Designing a minibinder against an OTU domain-containing protein from Rotaria magnacalcarata

Target sequence: MIQDGNCFFRAISHQLYRDQEDHVHIRFLTIQYLIQNINDFKRFIGRDDQIVQKYINRMTTTSTCADYIAITTTALALNKNIIIHETGNTPIFIHGSDFIEHQLHVYYDVQKLNYHSIICLDDTLPFLSP

Starting binder sequence: QKSREYQFVFLVPAEDGELTPAQIERVRAFLRRRIDRLRAQGFRVEDPDTDEDFDLDQVAAQLLASFNGGYATITLRAVEQ

The two are predicted to dock like this:
């Protein structure tokens, strides 16, 4: 089965709500935050207003794959840190909250180019930053 | 459209991938809740490797077989009835 472009937002929805189906809402919150804070992101997207509007329109479209800008924006919008796991690599810490325990965990499958929610089987605290 | 796969990734703390009975039951309970929700929404829930109804008794074997680098996976296939 080919994964659609919503897999990151589904993984985040599952981390937040134990349900992957709220991914449209998560994308909406991300885009609202991006628009409300657009000047902070223009250096990454481009300063040309037409380029910025094209990016927003593309990312607003359901099934558009989340890129690094969308992932970092989601962390900030939700006030949550996002830990991206990948087998064979040190997890990546995406800052969104000053409270280290506010963490959402997703797994990136490099072979399938998609994201999944992680369920921790350790009874200790969630992953902590080094 | 008529089917969707849901892959779940589990972070396994033991370096060799060994799971305690409590950890196995935690995975089973998680999957049971997910399967029950999907069935309530009108889906049949299959094992994509066998095309049969997902068998919770096989969870321990599937976690062991899929273990790689600290992570194990289980996939459910939801088929619209």
């Amino acid at each position: 089965m080919i994964q659609d472009g919503n897999c990151f937002f589904r993984a985040i929805s599952h981390q937040l709500y134990r349900d992957q189906e709220d991914h449209v809402h998560i994308r909406f919150l991300t885009i609202q935050y991006l628009i409300q804070n657009i000047n902070d992101f223009k250096r990454f997207i481009g300063r040309d207003d037409q380029i910025v509007q094209k990016y927003i329109n593309r990312m607003t479209t359901t099934s558009t794959c989340a890129d690094y800008i969308a992932i970092t924006t989601t962390a900030l919008a939700l006030n949550k840190n996002i830990i991206i796991h990948e087998t064979g690599n040190t997890p990546i810490f995406i800052h969104g909250s000053d409270f280290i325990e506010h963490q959402l965990h997703v797994y990136y499958d490099v072979q399938k180019l998609n994201y999944h929610s992680i369920i921790c089987l350790d009874d200790t605290l969630p992953f902590l930053s080094p | 459209q008529k089917s969707r796969e849901y892959q779940f990734v589990f972070l396994v703390p033991a370096e060799d991938g060994e799971l305690t009975p409590a950890q196995i039951e935690r995975v089973r309970a998680f999957l049971r809740r997910r399967i029950d929700r999907l069935r309530a929404q009108g889906f049949r829930v299959e094992d994509p490797d066998t095309d049969e109804d997902f068998d919770l008794d096989q969870v321990a074997a599937q976690l062991l077989a899929s273990f790689n680098g600290g992570y194990a996976t289980i996939t459910l296939r939801a088929v619209e009835q």

All structures and binding effects here are computed from a model's assessment of the interface, not measured.

1. How does the starting binder respond to Q7T and L11Y in its first strand, with V27A in its first helix? Prediction: Predicted binding is stronger, and this mutant becomes the running best. Y11 keeps leucine's backbone hydrogen bonds to target I119 and L121 and its contact with C120, while the larger ring also reaches target H85 and I118. T7 adds a backbone hydrogen bond to target H116, and A27 rests on target L121 as valine did. Fuller packing at position 11 may contribute, though no mutation is tested alone.

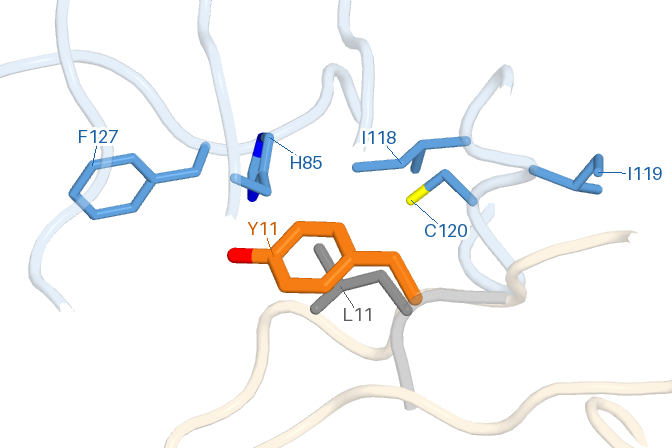
L11Y beside target H85, I118 and C120, with the old side chain gray, the new one orange and target residues blue. In every panel, a dashed line is a polar contact in that particular model; the text goes by what most predictions agree on, which may be fewer bonds.

2. What follows from V9S, F30Y and N68F? Prediction: Computed binding goes down against the running best, so none is kept. S9 trades valine's packing on target H116 for a hydrogen bond, and Y30 gains one to target H14 while staying on I119. F68, in a loop, touches target T87 as asparagine did. The new polar contacts may not repay the cost of burying hydroxyls and losing valine, a good strand former.

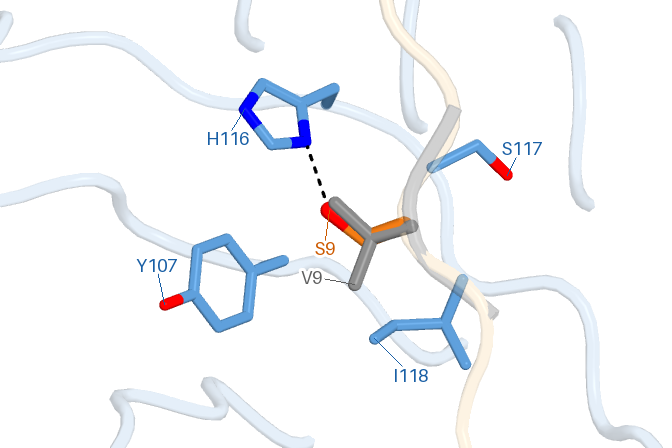
V9S with target Y107, H116, S117 and I118.

3. How do F8L, Y11V and F30N compare with the running best? Prediction: The mutant is a far poorer predicted binder, with no reliable placement on the target, and is dropped. Binder F8 and F30 both lay against target I119, and Y11 covered target H85, I118 and C120. Removing three aromatic rings together probably strips away too much packing.

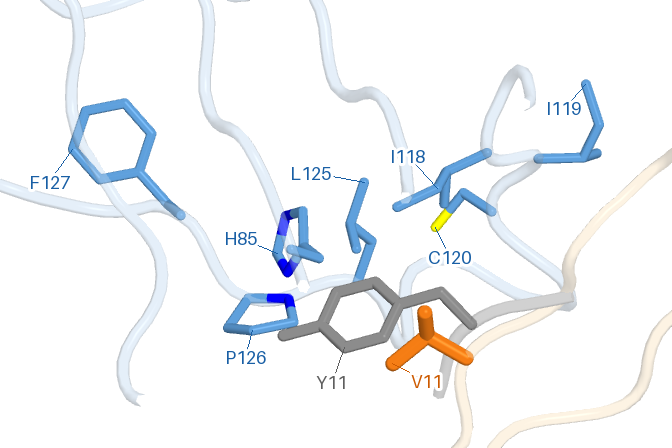
Y11V near target H85, I118 and C120.

4. What happens with E5R, F10L and R26H? Prediction: Predicted binding is much weaker, and the running best stands. The model cannot settle on a bound arrangement. Binder E5 had touched target M1, F10 had packed against target I119 and L121, and R26 had hydrogen-bonded to the backbone of that same L121. Leucine offers less surface than phenylalanine and histidine less reach than arginine, so either could be responsible.

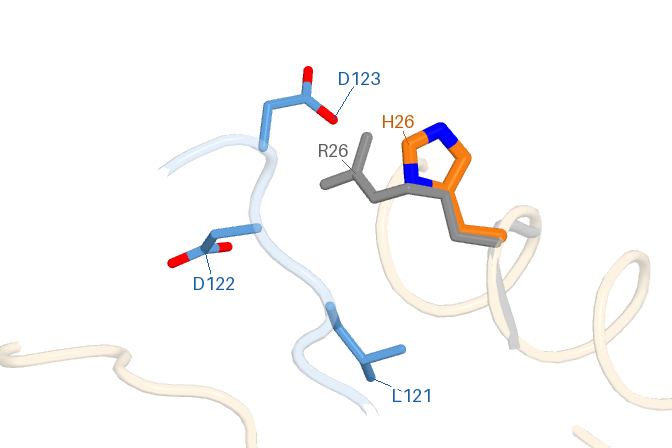
R26H laid onto the earlier design's pose, with target L121, D122 and D123.

5. What is the effect of Y6E together with P13M, in the loop after the first strand? Prediction: Computed binding goes up, and both mutations are carried forward. Binder P13 sat against target C120 and D122. M13 packs on target D122 and P126 and hydrogen-bonds to D122 through its backbone, plausibly because methionine has the amide hydrogen that proline lacks. Position 6 only grazes target Q20 before and after, making M13 the likelier contributor.

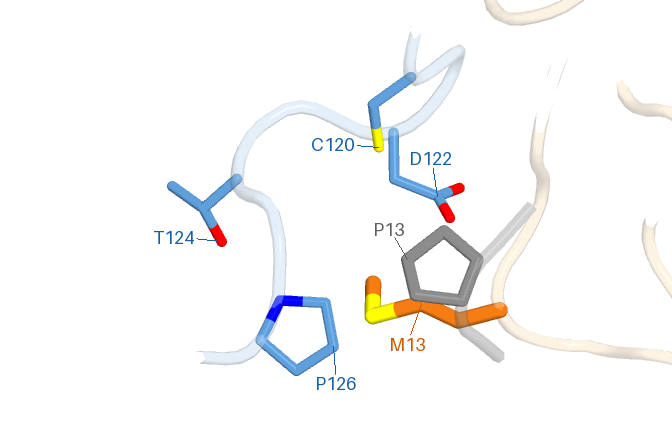
P13M with target C120, D122 and P126.

6. Where do E6Q, F10Y and R26K leave the design? Prediction: It becomes a much poorer predicted binder, without a dependable pose, so the running best is unchanged. Y10 brings a hydroxyl to a position that lay against nonpolar target I119 and L121. Lysine keeps the charge of binder R26 but may fail to reproduce both its salt bridge to target D123 and its hydrogen bond to the target L121 backbone. Binder E6 had hardly any contact to lose.

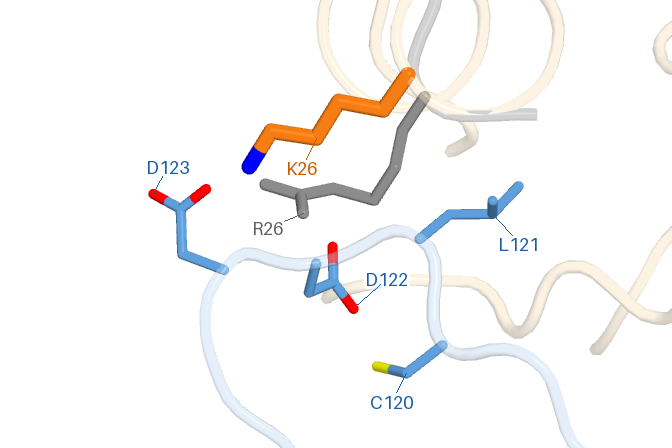
R26K laid onto the earlier design's pose, near target L121 and D123.

7. How does the mutant with F8Y, E18K and R37E fare? Prediction: Its predicted binding is stronger, making it the new running best. Y8 packs against target H14, whereas phenylalanine lay on target I119. Binder position 18 has no steady contact in either form. E37 removes a positive charge that brushed target R18, which might ease repulsion, but binder R33 now approaches that same arginine. The contacts do not clearly explain the gain.

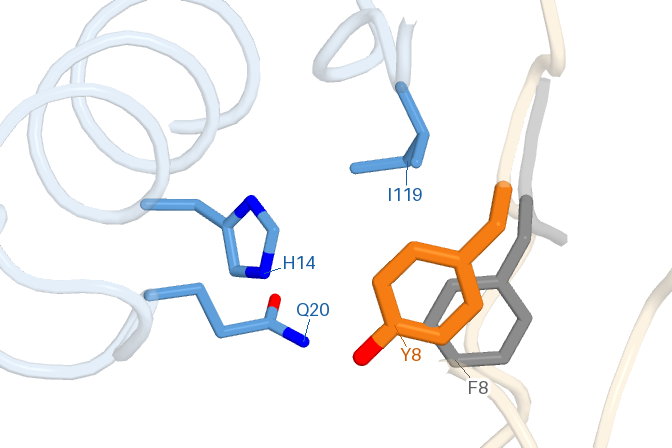
F8Y with target H14, Q20 and I119.

8. What do E6Q, Y11F and R33N do? Prediction: Computed binding falls steeply and no trustworthy complex emerges, so all three are discarded. N33 removes a like-charge pairing with target R18, along with some packing there. F11 lacks only the hydroxyl of a tyrosine that packed on target H85 and I118, and E6 was peripheral. These contacts give little reason for so large a drop.

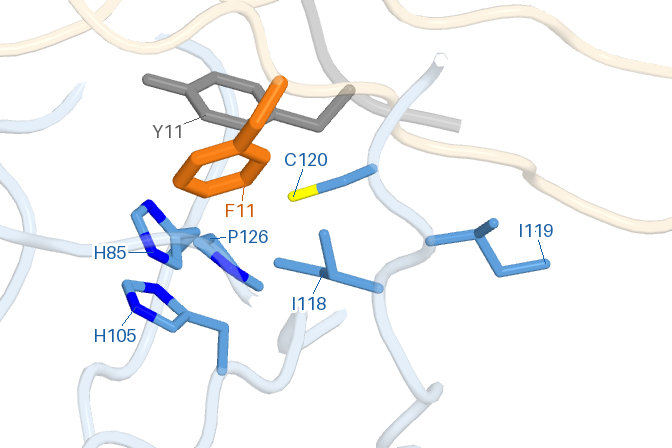
Y11F near target H85, H105 and I118.

9. What results from S3L, Y11W and A61P? Prediction: This is a better predicted binder, and it takes over as the running best. W11 preserves the backbone hydrogen bonds to target I119 and L121 and the packing on H85 and I118, and adds target H105, C120, P126 and L128. The broad indole seems to fill this patch more completely than tyrosine. Binder positions 3 and 61 make no steady target contact, so W11 is the probable source, though indirect effects remain possible.

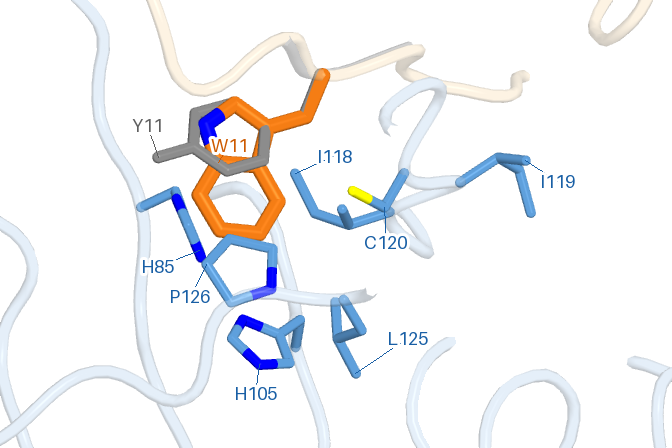
Y11W among target H85, H105, I118, C120 and P126.

10. How does the running best respond to V9F, F10L and A27P? Prediction: Predicted binding is far weaker, with no convincing pose, and the mutant is set aside. Binder V9 fitted against target Y107, H116 and I118 while its backbone paired with target S117 and I119, so a bulky ring there may push the strands apart. L10 reduces the surface available to target I119 and L121, and proline may distort the binder helix where A27 meets target L121.

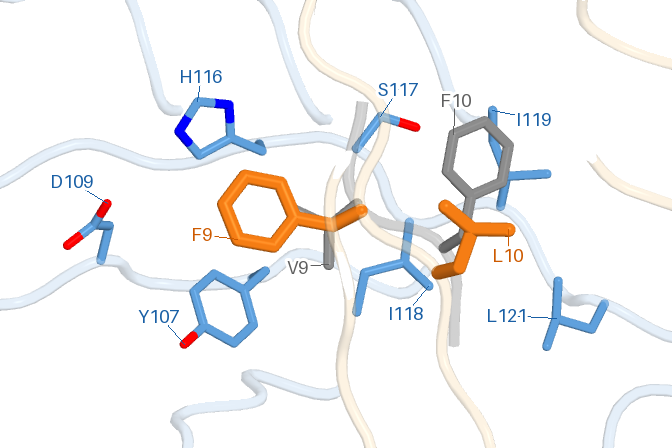
V9F and F10L with target Y107, H116, I118, I119 and L121.

11. What comes of E6R, F10T and A27N? Prediction: Computed binding goes down sharply, leaving the running best in place. The model finds no clear way to seat this mutant. R6 could in principle relieve the repulsion between binder E6 and target E21. However, T10 and N27 put polar groups where the binder covered target I119 and L121, probably a poor match for those hydrocarbon side chains.

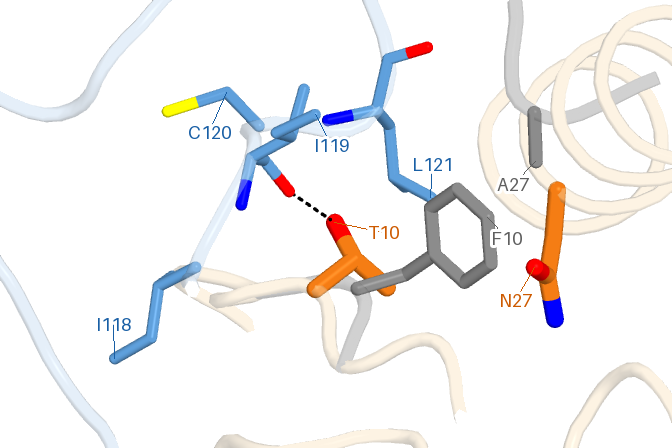
F10T and A27N beside target I119 and L121.

12. What changes with E5W, E6Q and, in the third strand, Y71N? Prediction: The mutant is a far poorer predicted binder and is not kept. Binder Y71 hydrogen-bonded to target H85 and packed on H85, T87, Y107 and I118, of which the short N71 reaches only Y107. W5 gains backbone pairing with target M1, and Q6 removes the charge near target E21, but binder R4 loses its salt bridge to E21. The lost ring contacts probably outweigh the gains.

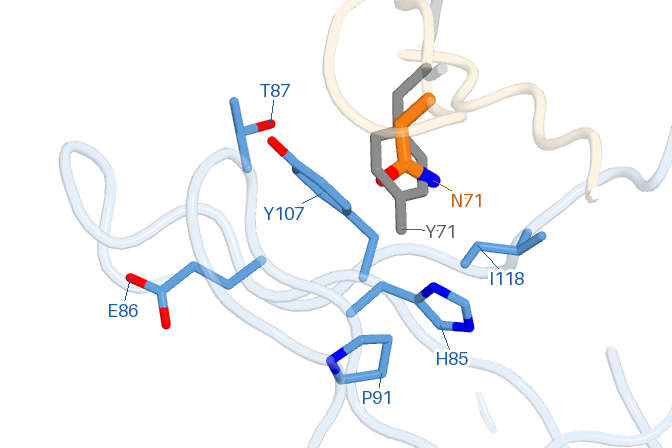
Y71N with target H85, T87, Y107 and I118.

13. How do T7V, A27L and F30V perform? Prediction: Predicted binding is much weaker, so the running best holds. V7 still touches target H116, and L27 still touches target L121. V30 stays on target I119 but gives up phenylalanine's contact with H14. Binder Y8 also leaves target H14, and V9 loses target I118 and its backbone bond to S117. Moving bulk along the helix may unsettle the neighboring strand.

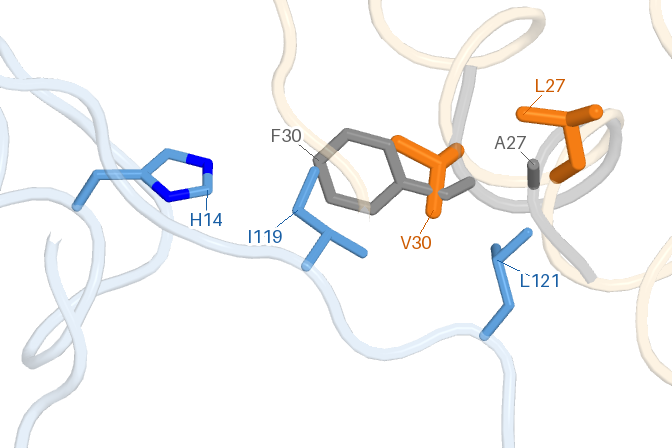
F30V and A27L with target H14, I119 and L121.

14. What is the outcome of E6R, A27G and F30M? Prediction: Computed binding drops a long way, and the mutations are discarded. G27 scarcely meets target L121, M30 keeps target I119 but not H14, and R6 only skims target E21. The binder shifts, bringing W11 onto target Y107 and H116 while T7 and Y8 lose their packing. Alanine's methyl and phenylalanine's ring may both help hold the helix in position.

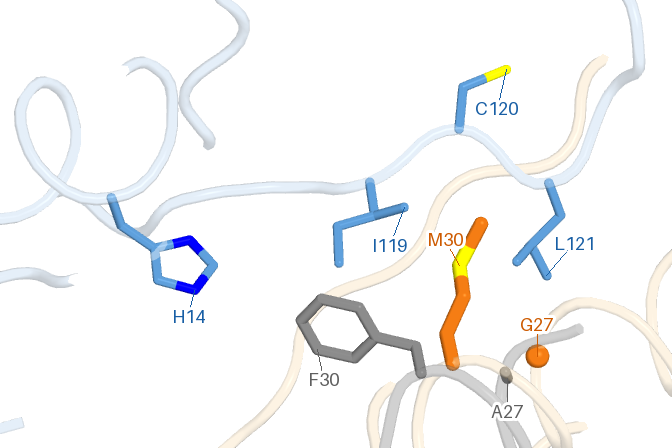
F30M and A27G near target H14, I119 and L121.

15. What happens when R26A, N68G and Y71F are combined? Prediction: The result is a much poorer predicted binder, and the running best is retained. A26 loses arginine's hydrogen bonds to the backbone of target L121 and D122 and its salt bridge to D123. F71 keeps most of tyrosine's packing but loses target T87 and the hydrogen bond to H85. Binder position 68 remains marginal. New contacts with target M1 and I2 apparently cannot replace these polar anchors.

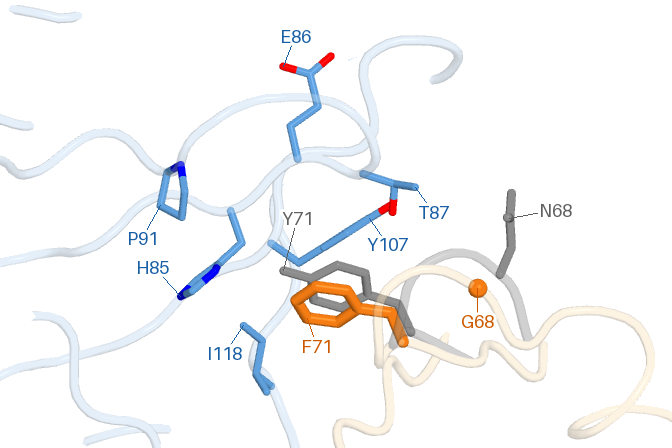
Y71F and N68G with target H85, T87, Y107 and I118.

16. What do E5I, L19K and R34L bring? Prediction: Predicted binding is weaker, and none is carried forward. Of these binder positions, only loop residue L19 touched the target, lightly at L121, and K19 does not. Elsewhere, binder R26 loses its bond to the target D122 backbone, and Y71 leaves target I118. The effect seems indirect, and the mutated residues' own contacts do little to explain it.

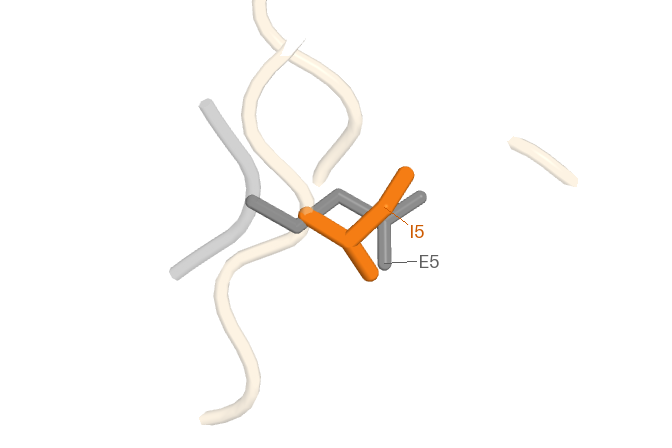
E5I, with no target residue close enough to be drawn.

17. How do T7G, W11F and Y71F compare with the running best? Prediction: Computed binding goes down greatly, and the mutant is dropped. F11 keeps the backbone pairing and touches target I118, C120 and L125, but loses H85, H105, P126 and L128. F71 cannot hydrogen-bond to target H85 and no longer packs on T87 or I118. G7 swaps packing on target H116 for a backbone hydrogen bond. Thinner coverage around target H85 is a plausible cause.

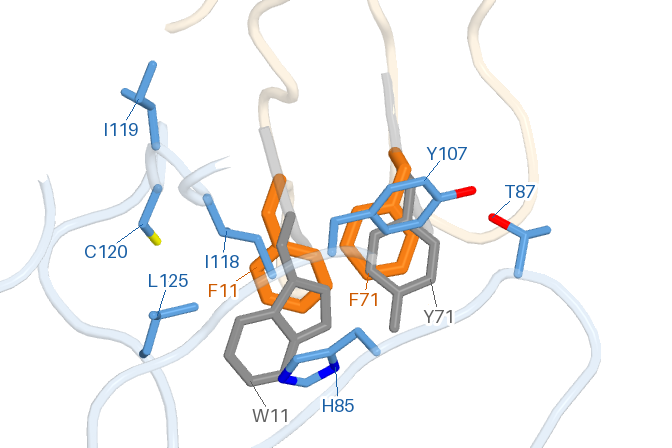
W11F and Y71F with target H85, T87, Y107, I118 and C120.

The overall best is mutant 9, which also carries the mutations from mutants 1, 5 and 7. It is a far better predicted binder than the starting design, and its interface is modelled with confidence.

Final binder sequence: QKLREETYVFWVMAEDGKLTPAQIERARAFLRRRIDELRAQGFRVEDPDTDEDFDLDQVAPQLLASFNGGYATITLRAVEQ

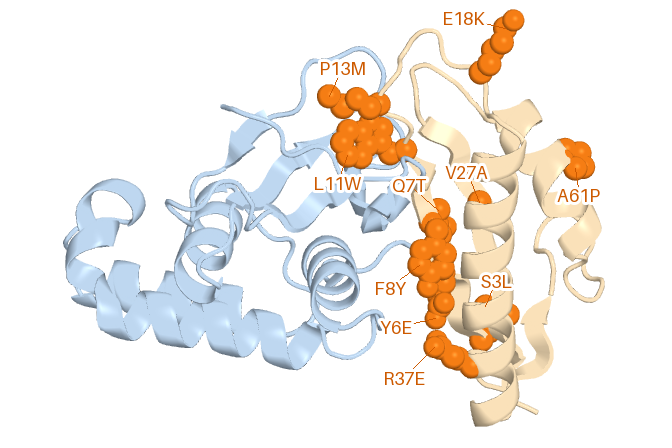
The final complex, with the target pale blue, the binder pale orange and side chains that differ from the start as orange spheres.

The predictions favor a binder strand that pairs with the target backbone at S117, I119 and L121, through binder positions 9 and 11. They favor compact, nonpolar valine at 9 and tryptophan at 11, spanning target H85, H105, I118, C120, P126 and L128. On the strand's other face, binder F10 covers target I119 and L121, helped from the helix by a small A27 and an aromatic F30, which joins Y8 against target H14. Polar anchors complete the interface: binder R26 reaches target D123 and the nearby backbone, M13 bonds through its backbone to target D122, and Y71 hydrogen-bonds to target H85.

The predictions argue against replacing binder F10, R26, F30 or Y71, even conservatively, against shrinking the ring at 11, and against proline, glycine or a polar residue at 27. Every mutant that replaced binder E6 also had much weaker predicted binding, although its contacts suggest no reason. Because mutations always came in groups, these preferences are inferences from recurring patterns.